The target is a DUF985 domain-containing protein from Actinomycetes.

Target sequence: MNPLTREEIAQLLDLSELDQEGGLHRQTYADEYSTAIYYLVGGDQWSELHRLSGPEVYHWYAGAPLLLVEIDESGERRETILGNDLRAGQRPQHVVKAGVWQGSMSLGEWTLLGTTMAPGFSWEGFEIASKEMQDAYGIKSLQKHDEGK

Starting minibinder: MSREELIKKAKEFAERQAKKLTGGKEFKARFMVFEGEEFLVVSLRVYAPNGEKLYLLSVLINKEGEVTLYINDVKGNTLKLEKIGSEEELDR

The predicted pose of the binder on its target:
Amino acid sequence: MNPLTREEIAQLLDLSELDQEGGLHRQTYADEYSTAIYYLVGGDQWSELHRLSGPEVYHWYAGAPLLLVEIDESGERRETILGNDLRAGQRPQHVVKAGVWQGSMSLGEWTLLGTTMAPGFSWEGFEIASKEMQDAYGIKSLQKHDEGK
Amino acid sequence: MSREELIKKAKEFAERQAKKLTGGKEFKARFMVFEGEEFLVVSLRVYAPNGEKLYLLSVLINKEGEVTLYINDVKGNTLKLEKIGSEEELDR
């Protein structure tokens, strides 16, 4: 099987940038009950800290595992590894409850996911974290970079 | 072991893995360290001397001190996925 690059996946699935949150996506389904998307993160693109008015189910499809950060209404932080290494305790599916802050990053070159929401996604139900919150708890702020040898 | 010592050991481990992967050839590298509540991730991006990207190595350490090593090429193929064991294995 020929491995696909992140760019090839984006082209084959017709993905485009997801405003505010980041990463590449395409909505594949929408009706009065639910929405579904493909979602691709990796490289210098991650899912910025945000929350939704409804629950969102993540479905890991391929690539590297996803590190998902959640901050609930009480301020408690949880971290989940989505992937297919079941023996290591990874699971390919995870539900983020309504109102829970969420952000994520790929642990490799890319991670391909689907997400579903019921009720479906709407921008009215979307809230990006404030700059102050992103600086304190956001995916970028939790990363430190330095030079190796 | 302190968090700083653990990060240092994980970085050294990743560099040794990169030396093995490149066959001892010269390389440039850049670290990323993610310090989460439940997971510590130390990633090493490996470059050829001319700047060409070669590999991404990630050392994942959970709350229990269990260590996993991921190695990916630039296309995202997993070249290695291995449970190393506990933090003590980082010295090897």

Every structure and outcome here comes from computer prediction, with nothing measured in the lab.

The first mutant, F39K+S58W+K75I, is a large predicted loss against the starting design, which remains the parent. In the parent, binder F39 lies against target E79 and I81, binder S58 hydrogen-bonds to the backbone of target L107, and binder K75 rests on target T5. The mutant cannot be placed reliably on the target. Lysine may be a poor partner for the isoleucine, and tryptophan may be too big for the serine's space, but their effects cannot be separated.

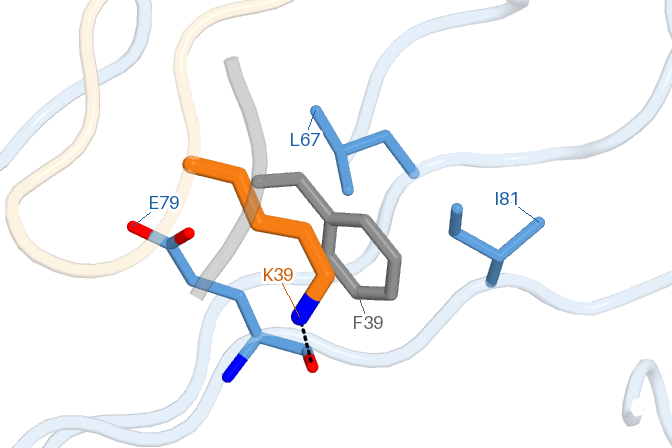
F39K near target L67, E79 and I81, with the old side chain gray, the new one orange and target residues blue. Throughout, dashed lines are the polar contacts of just the one model drawn; the text follows the consensus of the predictions, so the two can differ.

E37D+E38N+V74R ranks far worse than the parent. Binder E37 forms a salt bridge with target R77, and binder E38 lies along target R78 and E79, hydrogen-bonding with the latter. Binder V74 only grazes target E109. Shortening both glutamates could put their partners out of reach, though the mutant gives no dependable structure to check this against.

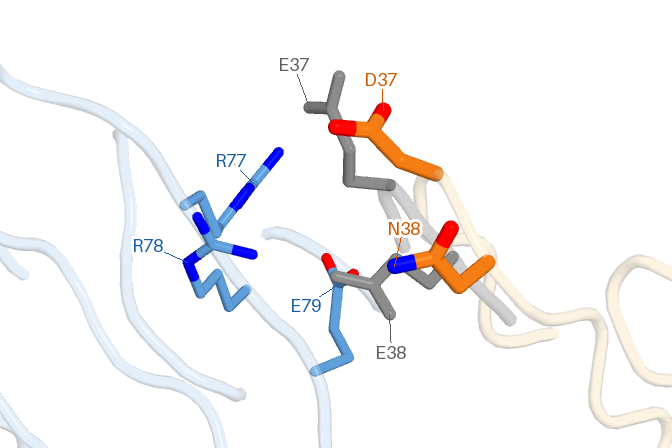
E38N and E37D beside target R77, R78 and E79.

With M32Q+E38D, the design is a much poorer predicted binder. M32, on the binder's first strand, normally sits against target Q143 and H145. Glutamine makes that position more polar, while aspartate keeps the charge at binder position 38 but is one carbon shorter. The modelled complex is too uncertain to show which matters.

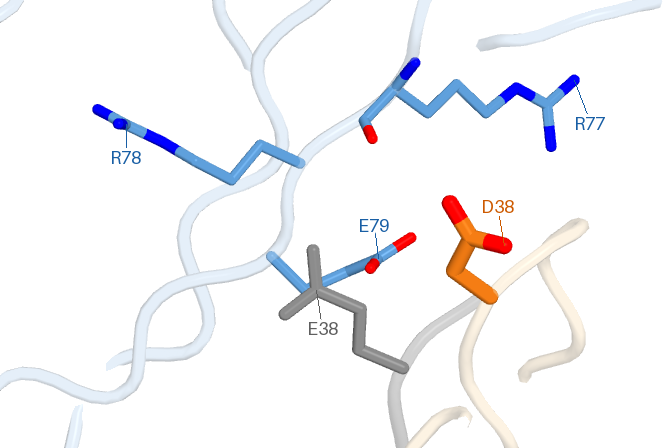
E38D with target R77, R78 and E79.

V33I+E38D gives a large predicted loss, again with no trustworthy placement. Binder V33 makes a backbone-to-backbone hydrogen bond with target K144, which isoleucine could in principle keep. Every mutant so far that shortens binder E38 has fared badly, which suggests that its reach matters, but it has never been changed alone.

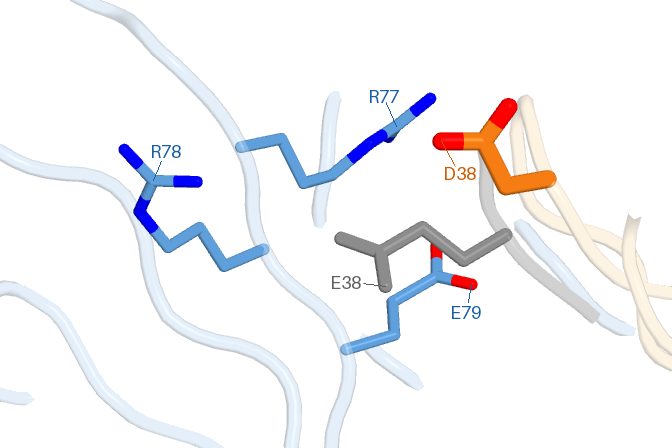
E38D laid onto the parent's pose, next to target R77, R78 and E79.

K11I+R30E+F34P ranks far worse. It removes the salt bridge from binder K11 to target D146, reverses the charge of binder R30 near that same aspartate, and takes the binder's F34 ring off target L67, M105 and L142. Proline also lacks a backbone NH and tends to disrupt strands. Any of these could explain why the prediction finds no clear binding arrangement.

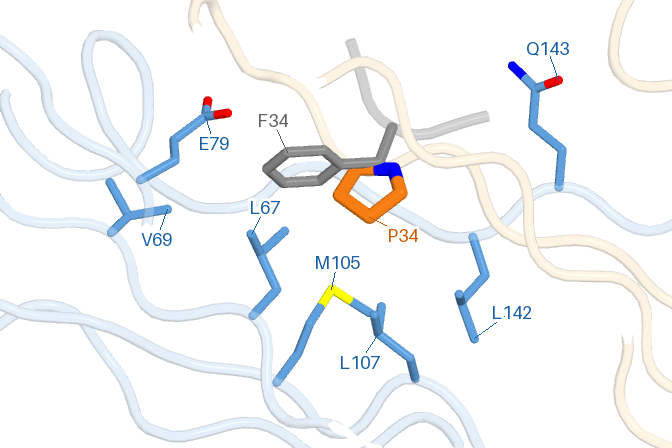
F34P among target L67, V69, E79, M105, L107, L142 and Q143.

E37V+L56Y is a large predicted gain and becomes the parent. Binder V37 gives up the salt bridge to target R77 but still leans on that residue and keeps its backbone hydrogen bond to target E79. Arginine has a long nonpolar stem, which plausibly suits valine. Where binder L56 touched target G108, the tyrosine also reaches target L107 and G43 and hydrogen-bonds to the G43 backbone. The binder shifts as well, losing the backbone bond between its V33 and target K144, so neither substitution can take the credit alone.

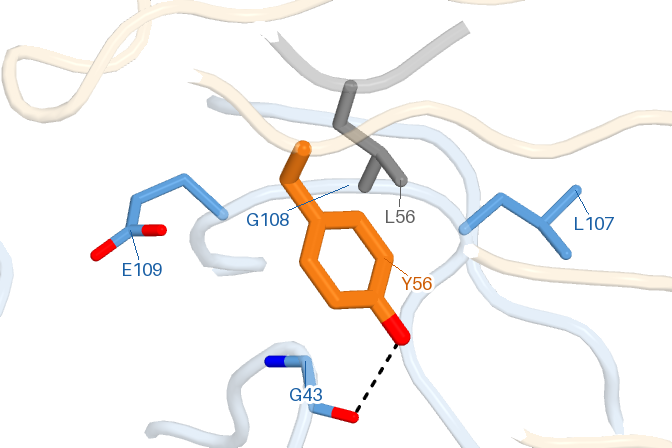
L56Y beside target G43, L107, G108 and E109.

Against this new parent, F27M+F34Q+F39Q is a much poorer predicted binder. Binder F27 only brushes target K149, but binder F34 covers target L67, V69, E79, M105 and I139, and binder F39 lies on target E79 and I81. The mutant has no convincing position on the target, probably because two polar amides cannot replace aromatic rings on a largely hydrophobic surface.

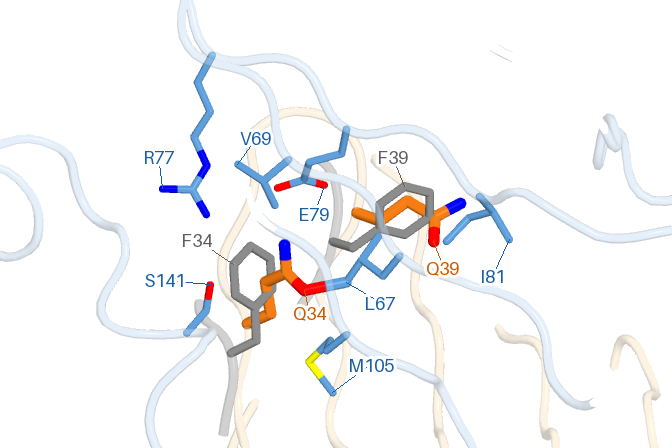
F34Q and F39Q with target L67, V69, R77, E79, I81, M105 and S141.

V33D+G76N ranks better, and both substitutions are carried forward. Binder V33 had only slight contact with target S141 and L142, whereas D33 makes a backbone-to-backbone hydrogen bond with target K140. That bond does not use the carboxylate, so it may reflect how the strand lies more than any need for charge. Binder G76 was just within reach of target L4 and W110, and N76 has no consistent partner, so the contacts do not explain any contribution from it.

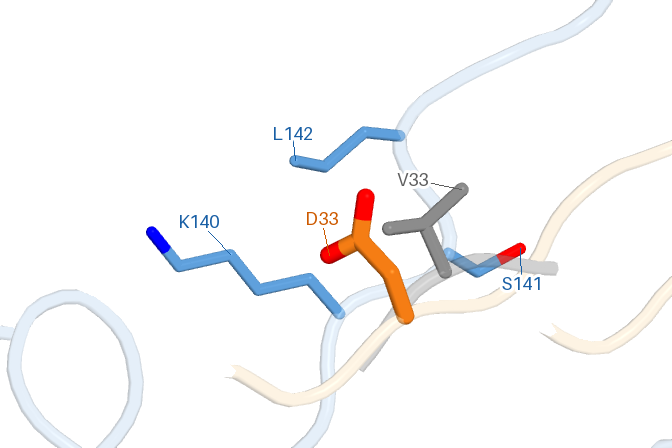
V33D alongside target K140, S141 and L142.

D33V+Y56L+L81Q brings a predicted gain and takes over as parent. The binder shifts, and its A29, F31 and V33 pair backbone to backbone with target G148, D146 and K144, as they did at the start. Binder L56 gives up the tyrosine's contacts with target G43 and L107 and sits on target G108 and E109. Binder Q81 hydrogen-bonds to target D85, which leucine hardly reached. The restored pairing and the new polar contact are both plausible contributors. Since two of these substitutions are reversions, neither D33 nor Y56 is needed for the binder to rank this well.

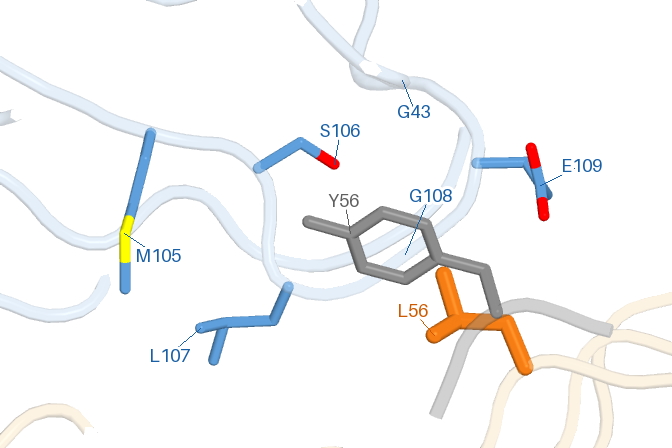
Y56L near target G43, M105, S106, L107, G108 and E109.

For F34Y+S58L+V74H, the result is a large predicted loss. Binder Y34 keeps most of the phenylalanine's contacts and hydrogen-bonds to target E79, but leaves target V69. Binder L58 touches target L107 without the serine's hydrogen bond to its backbone, and binder L60 loses its own contact with that leucine. Binder H74 settles against target E109. The added contacts evidently do not compensate, perhaps because position 58 needs a small polar side chain or because a hydroxyl is unwelcome at 34.

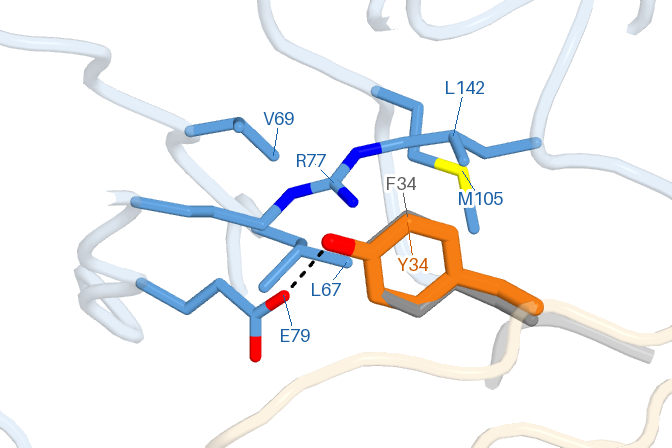
F34Y among target L67, V69, R77, E79, M105 and L142.

G36T+V37Q ranks far worse than the parent. Locally it looks attractive. Binder T36 reaches target V69 and I139 and hydrogen-bonds to target E79, where glycine made little contact, and binder Q37 adds hydrogen bonds to target R77 and the backbone of target A136. However, binder F31 and V33 lose their backbone bonds to target D146 and K144, with V33 pairing to target L142 instead. The richer loop contacts seem to come at the expense of the strand's alignment.

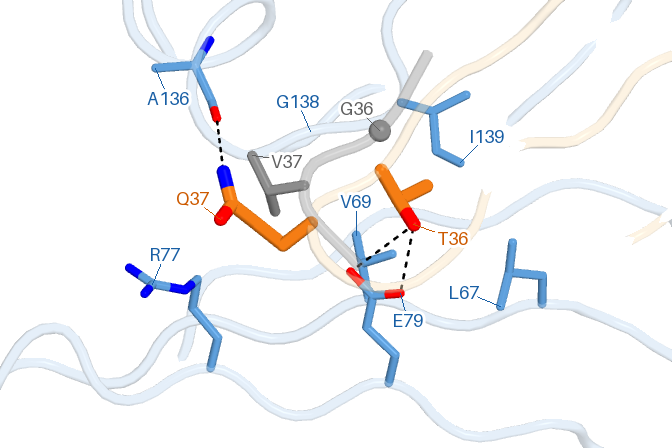
V37Q and G36T, with the parent laid onto the mutant's pose, near target V69, R77, E79, A136 and I139.

F31R+R45E makes a much poorer predicted binder. Binder F31 lay against target D146 and G148 and bonded to the D146 backbone, while R31 forms a salt bridge with target E147 instead. The backbone bond from binder A29 to target G148 goes too. Binder R45 sat at the edge of target G43, D44 and E109, and E45 makes no lasting contact. Both frayed strand pairing and repulsion from those two acidic residues could contribute.

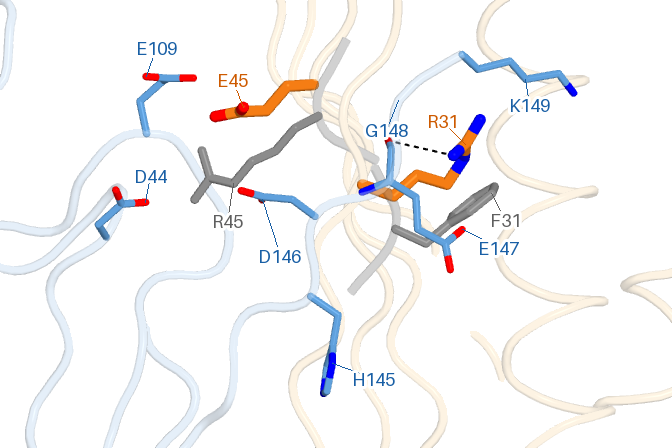
F31R and R45E with target D44, E109 and H145 through K149.

F34L+E38T+L56Y comes out as a large predicted loss. The binder moves, and its L34 keeps target M105 but trades the ring's other partners for target W46, I139 and S141. Binder T38 touches target R77 and bonds to target E79 through its side chain, where E38 used its backbone. Binder Y56 contacts the same residues as leucine did. Target D146 loses both its salt bridge to binder K11 and its backbone bond to binder F31. Hydrophobicity alone may be insufficient at position 34, although the change at 38 is also suspect.

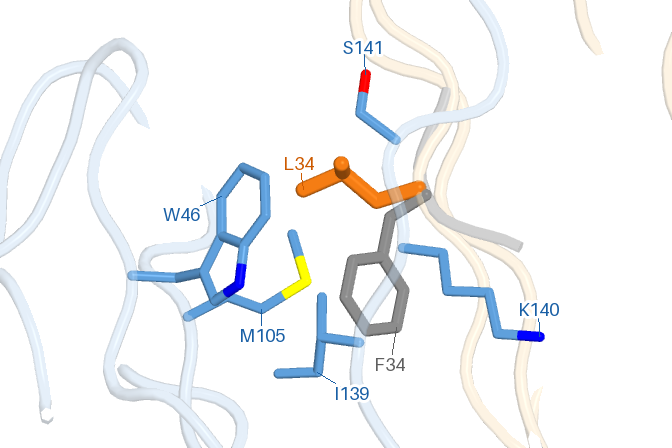
F34L, with the parent laid onto the mutant's pose, beside target W46, M105, I139, K140 and S141.

R30K+F31H ranks far worse. Binder R30 only skimmed target D146 through G148, and lysine holds no steady contact. Binder H31 loses the phenylalanine's hold on target D146 and G148, ending up loosely beside target Q143 and K144. The salt bridge from binder K11 and the backbone bond from binder V33 also disappear. As with arginine at 31, a more polar side chain there coincides with lost pairing, which suggests that the phenyl ring helps hold this target segment in place.

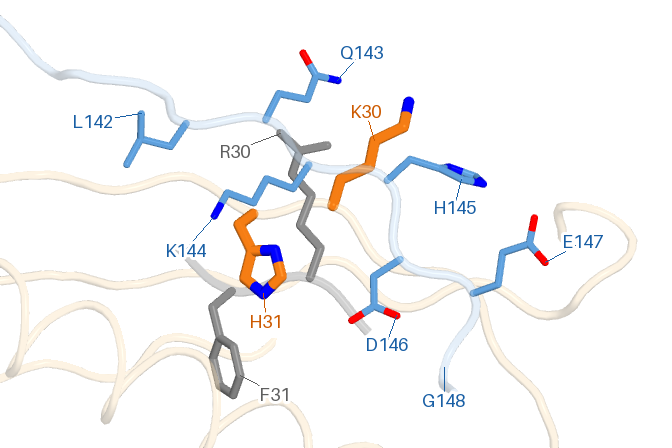
F31H and R30K along target L142 through G148.

The mutant L56Y+S58F is a much poorer predicted binder than the parent. Binder Y56 keeps target G108 but loses E109. Binder F58 lies on target L107 and G108, without the serine's hydrogen bond, and binder L60 again loses touch with target L107. Tyrosine at 56 has appeared in both gains and losses, whereas tryptophan, leucine and phenylalanine at 58 appear only in large losses. That makes S58F the likelier cause, though it is not isolated.

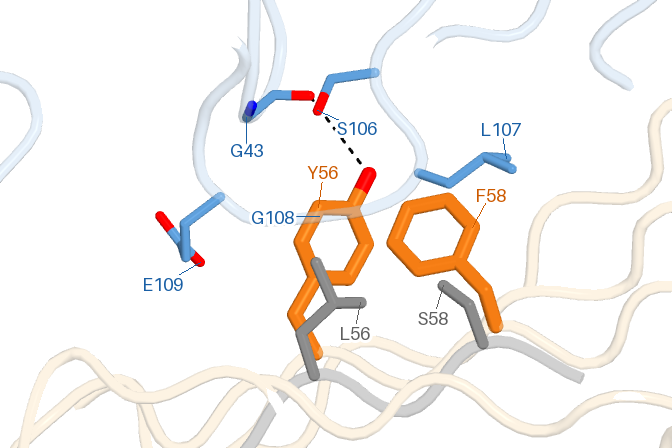
L56Y and S58F next to target G43 and S106 through E109.

E15L+Y70I ranks about the same, so the parent is kept. Binder position 15 is marginal either way, just reaching target K149. Binder I70 loses the tyrosine's hydrogen bond to target Q90 but keeps target P65 and adds target L107. Meanwhile, binder Q81 exchanges its bond to target D85 for contact with target P65. Either these two hydrogen bonds contribute little, or the new contacts offset their loss.

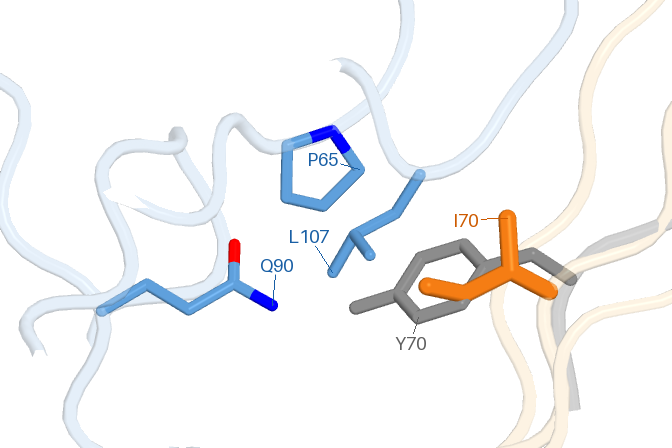
Y70I with target P65, Q90 and L107.

M32F+N77L produces a large predicted loss. Binder M32 fitted against target M105, Q143 and H145, but in a shifted pose F32 meets target W46 and S141. The binder's K11 salt bridge and its A29 and F31 backbone bonds are lost. Binder L77 still touches target P3 and T5 but cannot reproduce asparagine's hydrogen bonds to the backbone of target P3 and L4. A rigid ring may not fit where flexible methionine does, and the missing amide may add to the cost.

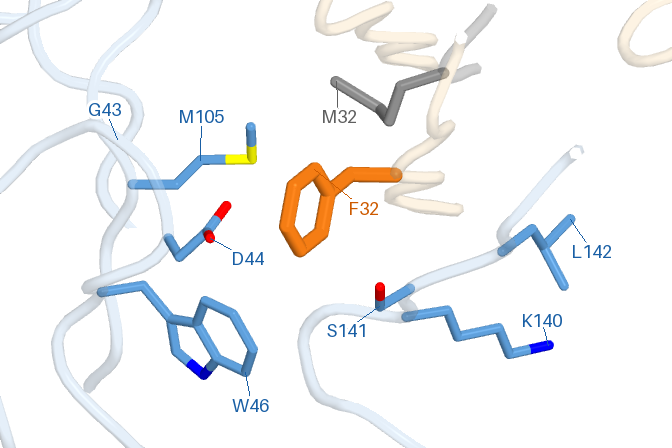
M32F near target G43, D44, W46, M105, K140, S141 and L142.

The best design overall is the parent produced by D33V+Y56L+L81Q. It differs from the start by E37V+G76N+L81Q and is a far better predicted binder, with a confidently modelled interface.

Its sequence: MSREELIKKAKEFAERQAKKLTGGKEFKARFMVFEGVEFLVVSLRVYAPNGEKLYLLSVLINKEGEVTLYINDVKNNTLKQEKIGSEEELDR

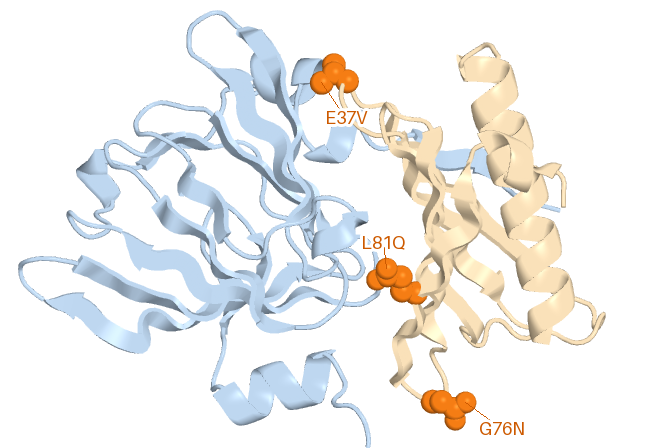
The whole final complex, with the target pale blue, the binder pale orange and the side chains that differ from the start as orange spheres.

For this target, the predictions favor a binder whose first strand pairs with the target's C-terminal segment: binder A29, F31 and V33 opposite target G148, D146 and K144, supported by a salt bridge from binder K11 to target D146. Along that strand, they favor phenylalanine at 31, flexible methionine at 32, and phenylalanine at 34 for the hydrophobic patch of target L67, V69, M105 and L142. In the following binder loop, the preferred combination is glycine at 36, valine at 37 against target R77, glutamate at 38 along target E79, and phenylalanine at 39 on target I81.

Elsewhere on the binder, the predictions favor compact polar side chains that bond to the target's backbone, namely serine at 58 for target L107 and asparagine at 77 for target P3 and L4. Leucine suffices at binder position 56, position 70 accepts tyrosine or isoleucine against target P65, and glutamine at 81 offers a partner for target D85.

They argue against bulk at binder position 58, proline at 34, polar replacements for the phenylalanines at 31, 34 and 39, a shorter side chain at 38, and a negative charge at 45. Because the substitutions came in groups, each of these preferences is an inference. More broadly, the predictions disfavor mutants that add local contacts while disturbing the best design's strand pairing.